Student: The target is PIP, a phospholipase A2 inhibitor from snakes. What is its binding site like?

Tutor: It is mostly strands with adjoining loops, rich in aromatic and aliphatic side chains. Every structure and binding outcome we discuss is computed; none comes from measurement.

Student: The target sequence is: MKSLQTICLLFIFIARGTSDKCEICHGFGDDCDGYQEECPSPEDRCGKILIDIALAPVSFRATHKNCFSSSICKLGRVDIHVWDGVYIRGRTNCCDNDQCEDQPLPGLPLSLQNGLYCPGAFGIFTEDSTEHEVKCRGTETMCLDLVGYRQESYAGNITYNIKGCVSSCPLVTLSERGHEGRKNDLKKVECREALKPASSD

The starting minibinder, 72 residues long, is: MTVFEDFKKLERELRESPNFPQLAKEFFEKHKDDPVMKEFLNSVKLEGFEDEDYGTHFDAFGFHILVYFLMQ

How do they meet?

Tutor: The binder's fourth helix lies across target F28, F60, F122 and Y160, while its first helix meets I124 and F125. A binder loop makes backbone hydrogen bonds with target P57 and S59. Each variant mutates the parent, the best binder so far, and the contact partners we name belong to the target.

Student: Binder H64, in the fourth helix, touches target F28 and F60. Would H64->F change binding?

Tutor: Yes, it is predicted to bind more strongly, and this variant becomes the parent. F64 keeps both partners, and phenylalanine probably suits their nonpolar rings better than histidine does. Elsewhere, binder D34 and V36 gain contact with target Y154, while binder K8 loses a hydrogen bond.

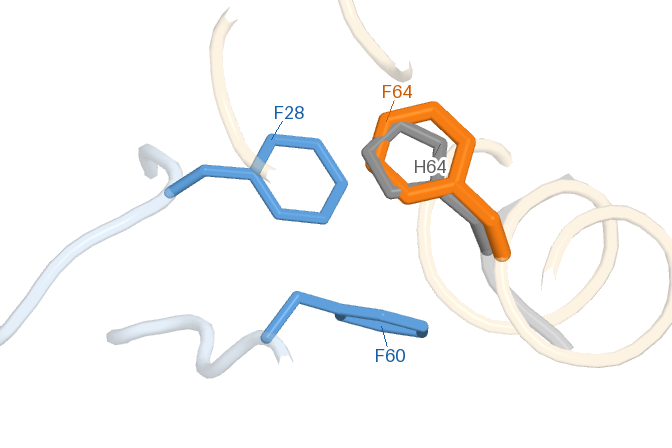
H64->F beside target F28 and F60, with the old side chain gray, the new one orange and target residues blue. Here and below, any dashes link polar atoms that lie close in one sampled model; the text goes by what most predictions agree on, which may be fewer bonds.

Student: Binder L46, in the loop, rests against target V58. What is the impact of L46->K?

Tutor: Predicted binding strength falls sharply, and no reliable pose emerges. A charged side chain is probably a poor neighbor for that valine.

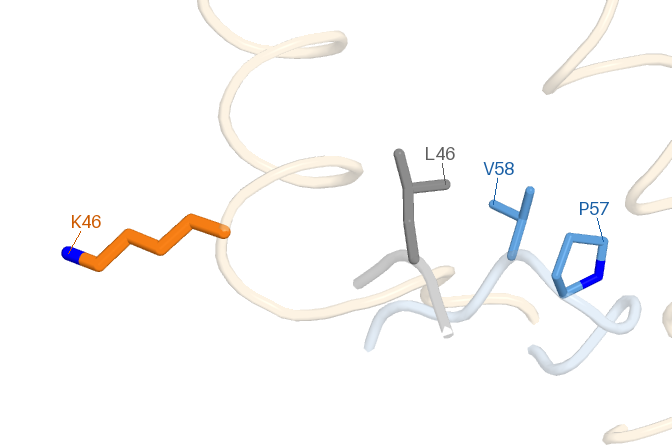
L46->K laid onto the parent's pose, near target P57 and V58.

Student: Binder G62, in the fourth helix, only grazes target F122 and I124. Is G62->N a good or bad idea?

Tutor: Bad idea; modelled binding drops steeply. N62 meets F122, but binder F4 and I65 lose target F125, and the loop's hydrogen bond to P57 goes. The added side chain may push the helix out of place.

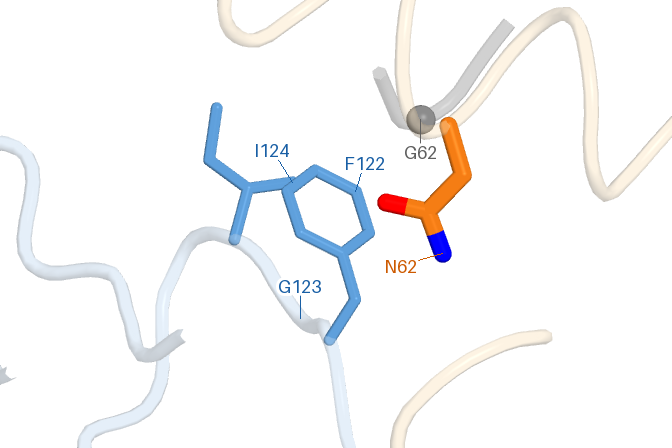
G62->N beside target F122, G123 and I124.

Student: Binder L66, a turn further along, contacts target F122 and Y160. Would L66->I bind any differently?

Tutor: Yes, more weakly, by prediction. I66 keeps both partners and adds I124, so the contacts don't explain the loss. Isoleucine branches near the backbone, which may suit this helix less well.

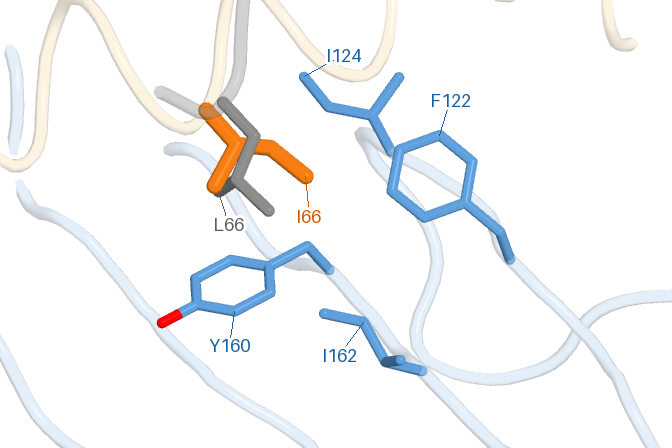
L66->I among target F122, I124, Y160 and I162.

Student: Back at binder G62, with its faint touch on target F122 and I124, what does G62->F do?

Tutor: Computed binding strength decreases greatly, with no dependable pose. Since a polar and an aromatic replacement both fare badly, there is probably little room here.

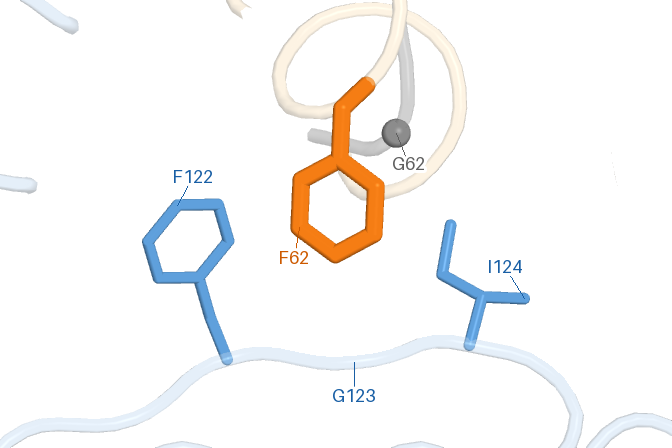
G62->F beside target F122, G123 and I124.

Student: Binder M71, late in the fourth helix, touches target H26, G27, F28, A62 and the target's own H64. Good idea or bad, M71->K?

Tutor: Bad; predicted affinity drops a long way. K71 gains a hydrogen bond to H26 but loses G27 and A62, and binder contacts with Y154 also go. One hydrogen bond probably cannot repay lost nonpolar packing and a partly buried charge.

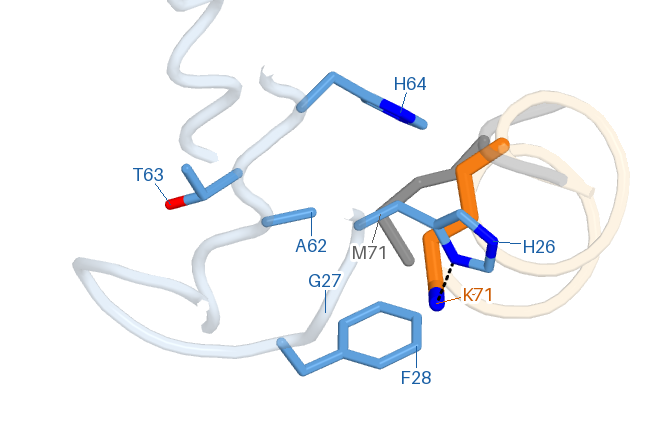
M71->K near target H26, G27, F28, A62 and H64.

Student: Binder F7, in the first helix, lies against target I124 and F125. Would F7->E alter binding?

Tutor: Yes, it is predicted to be far weaker, and the binder finds no convincing placement. Glutamate likely cannot replace a ring against these greasy residues.

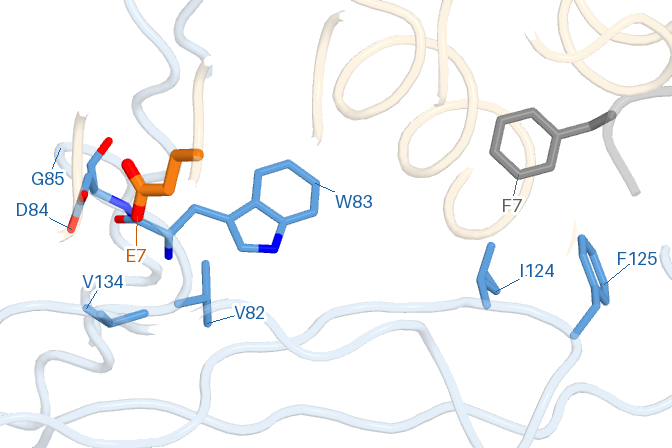
F7->E laid onto the parent's pose, near target W83, I124 and F125.

Student: Binder P35, in the third helix, just brushes target Y154. How does P35->L affect binding strength?

Tutor: It decreases in the model. L35 makes no lasting target contact, binder D34 and V36 lose Y154, and binder L46 loses V58. Proline may help by holding its neighbors in position.

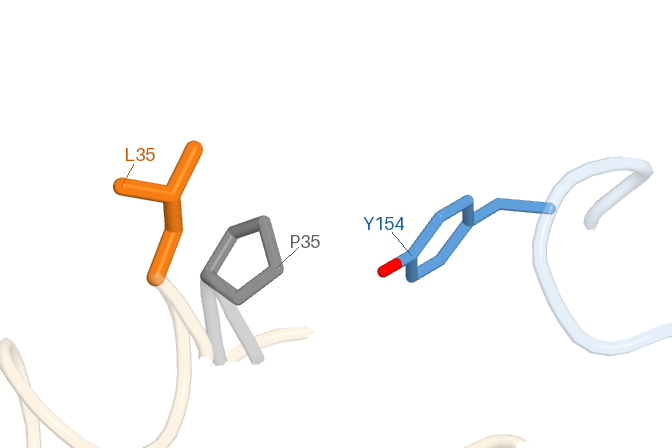
P35->L near target Y154.

Student: The binder's last residue, Q72, has a backbone hydrogen bond with target R150. Is Q72->W a good move?

Tutor: No, predicted binding drops. W72 reaches H26, G27 and F28, but the R150 bond disappears and binder M71 loses A62. The large ring may crowd a patch that methionine already serves.

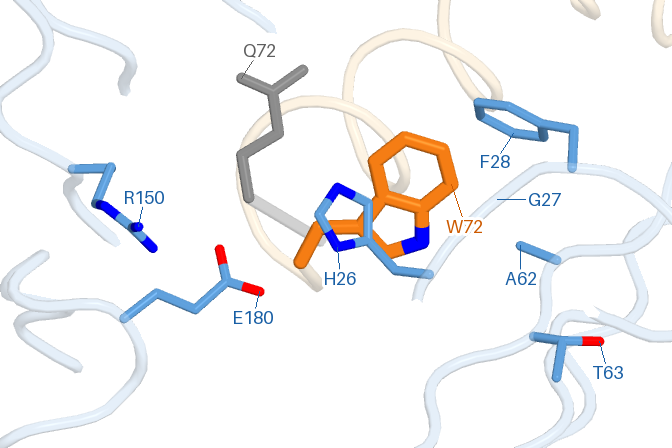
Q72->W near target H26, G27, F28 and R150.

Student: Binder H57, early in the fourth helix, contacts target V58. Would H57->M make a difference?

Tutor: Yes, binding is predicted to be stronger, and this becomes the parent, retaining F64. M57 hardly reaches V58, but binder F49 now meets it and binder D53 meets P57. The benefit may be indirect, through better seating of the nearby binder loop.

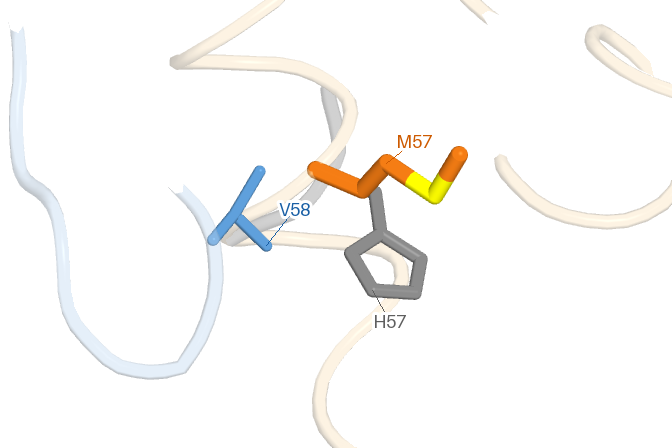
H57->M near target V58.

Student: Binder F64 sits against target F28 and F60. What is the effect of F64->D?

Tutor: Modelled binding strength decreases sharply. D64 still touches both rings and the first helix gains contacts, but the binder loses its hold on Y154, and its D59 leaves W83. Burying a carboxylate against aromatic rings is probably costly, consistent with phenylalanine outdoing histidine here.

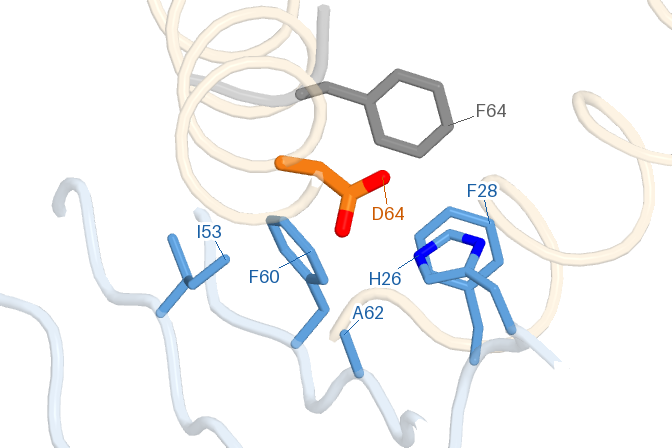
F64->D near target H26, F28, I53, F60 and A62.

Student: Binder F69, in the fourth helix, touches target E152, Y154, A155 and I158, with a backbone hydrogen bond to R150. Good or bad, F69->Y?

Tutor: Neither, really. Predicted binding holds steady, so the parent stays. Y69 loses Y154 but keeps the rest, suggesting that the hydroxyl is tolerated without adding much.

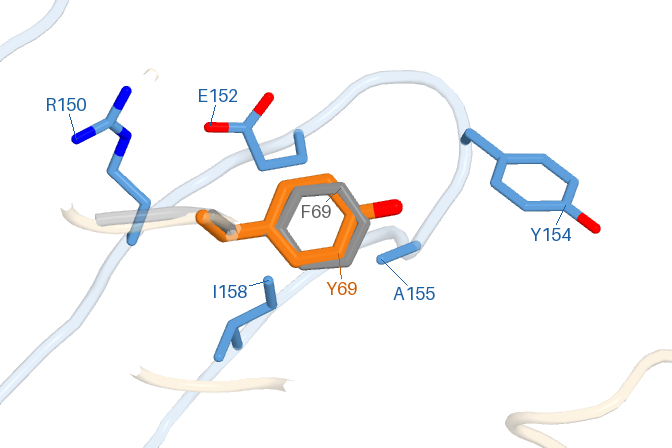
F69->Y among target R150, E152, Y154, A155 and I158.

Student: Returning to binder L66, against target F122 and Y160, would L66->Q change anything?

Tutor: Yes, computed binding is weaker. Q66 keeps only Y160, and binder V67 loses I51. Taken with the isoleucine result, this suggests that both leucine's shape and its nonpolar character matter.

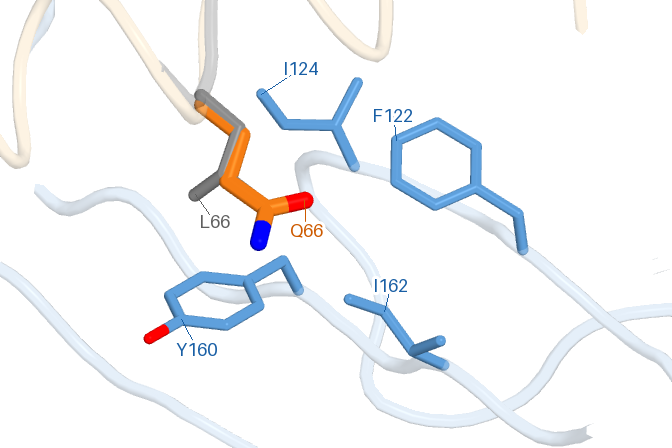
L66->Q among target F122, I124, Y160 and I162.

Student: Binder E39, in the third helix, leans on target F28. What is the impact of E39->V?

Tutor: Predicted binding strength is essentially unaffected. V39 also touches F28. This spot may be exposed enough to accept either a charged or a nonpolar side chain.

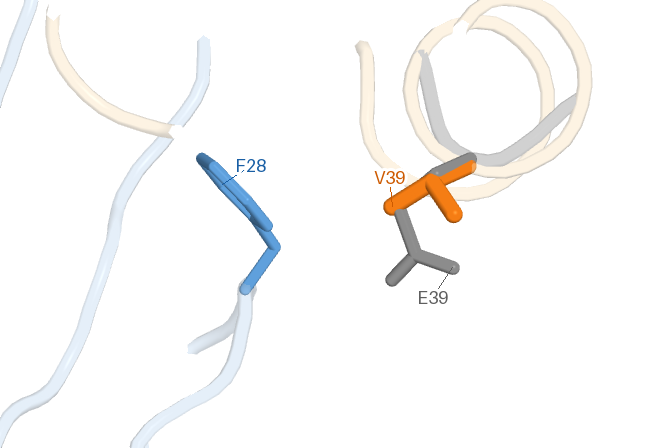
E39->V beside target F28.

Student: Binder V67, in the fourth helix, meets target F28, I51 and F60. Is V67->I worthwhile?

Tutor: It is neutral, with modelled binding about level. I67 keeps those partners and adds I53. There seems to be room for another carbon, but little reward for it.

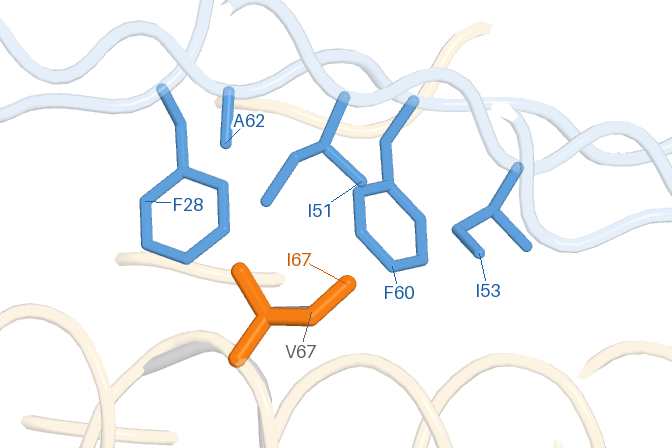
V67->I among target F28, I51, I53, F60 and A62.

Student: Next door, binder Y68 rests on target F28. Would Y68->F bind differently?

Tutor: No, essentially no differently in the prediction. F68 keeps the contact, so the hydroxyl appears dispensable.

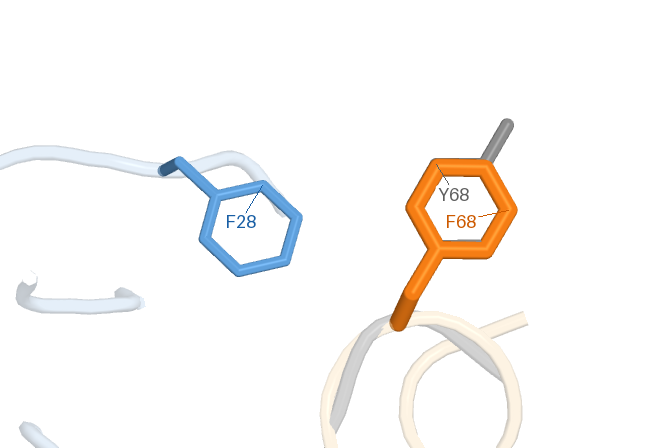
Y68->F beside target F28.

Student: Take binder L46 again, against target V58. What does L46->I do?

Tutor: Computed binding strength is about unchanged. I46 leaves V58 and only skims P57, while binder V44 gains F60. Given the lysine result, staying nonpolar may matter more here than the exact contact.

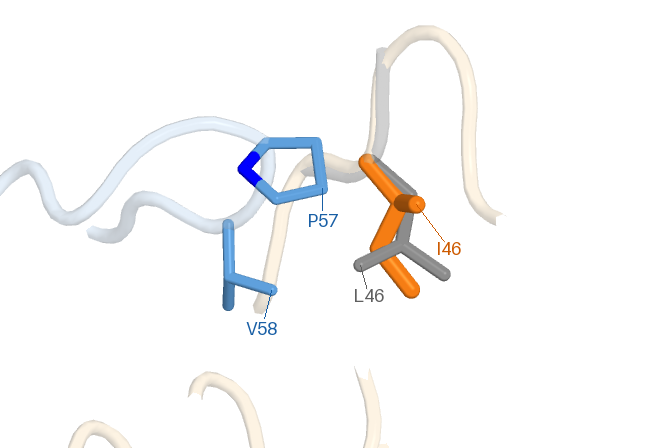
L46->I near target P57 and V58.

Student: Binder K8, in the first helix, touches target F125. Good idea or bad, K8->R?

Tutor: Neither; predicted binding holds steady. R8 touches F125 too, probably because both long, positive side chains can lie along a ring.

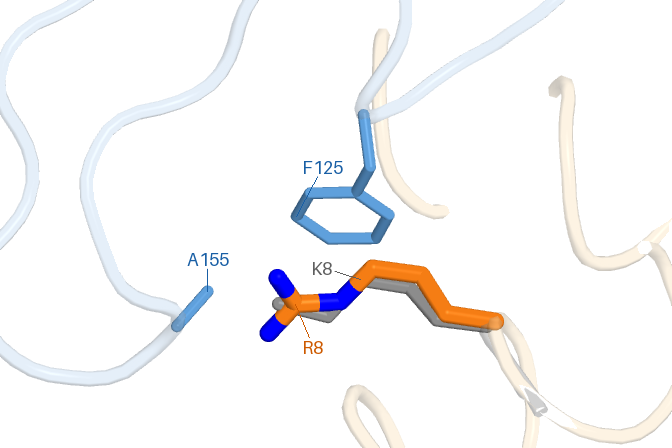
K8->R near target F125 and A155.

Student: Which design comes out best overall?

Tutor: The one carrying H64->F and H57->M. It has a confidently modelled interface and is predicted to bind far better than the start.

Its sequence is: MTVFEDFKKLERELRESPNFPQLAKEFFEKHKDDPVMKEFLNSVKLEGFEDEDYGTMFDAFGFFILVYFLMQ

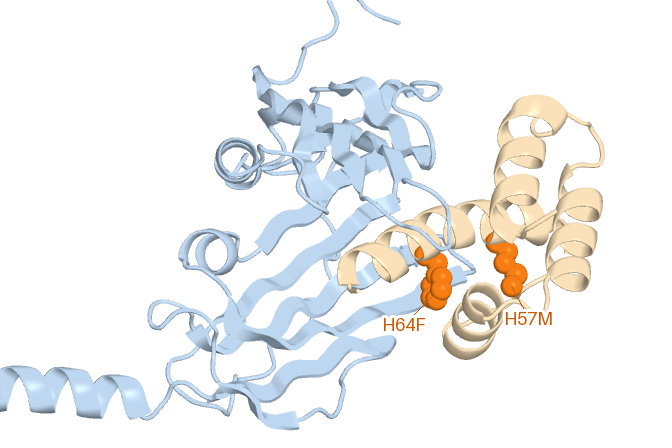
The final complex, target pale blue and binder pale orange, with side chains that differ from the start as orange spheres.

Student: So what does this target want from a binder?

Tutor: The predictions favor a largely nonpolar helix face: phenylalanine at binder 64 against target F28 and F60, leucine at 66 against F122 and Y160, methionine at 71 beside G27 and A62, and glycine at 62, where space seems tight. Binder F63 also makes extensive contacts, though no variant tests it.

Around that face, they favor phenylalanine at binder 7 against target I124 and F125, leucine or isoleucine at 46, proline at 35, methionine at 57, and glutamine over tryptophan at 72. Similar side chains are tolerated at binder 8, 67, 68 and 69, and 39 accepts glutamate or valine.

They disfavor charge at binder 7, 46, 64 and 71, added bulk at 62, and isoleucine or glutamine at 66, even where such a mutation brings a new contact or hydrogen bond.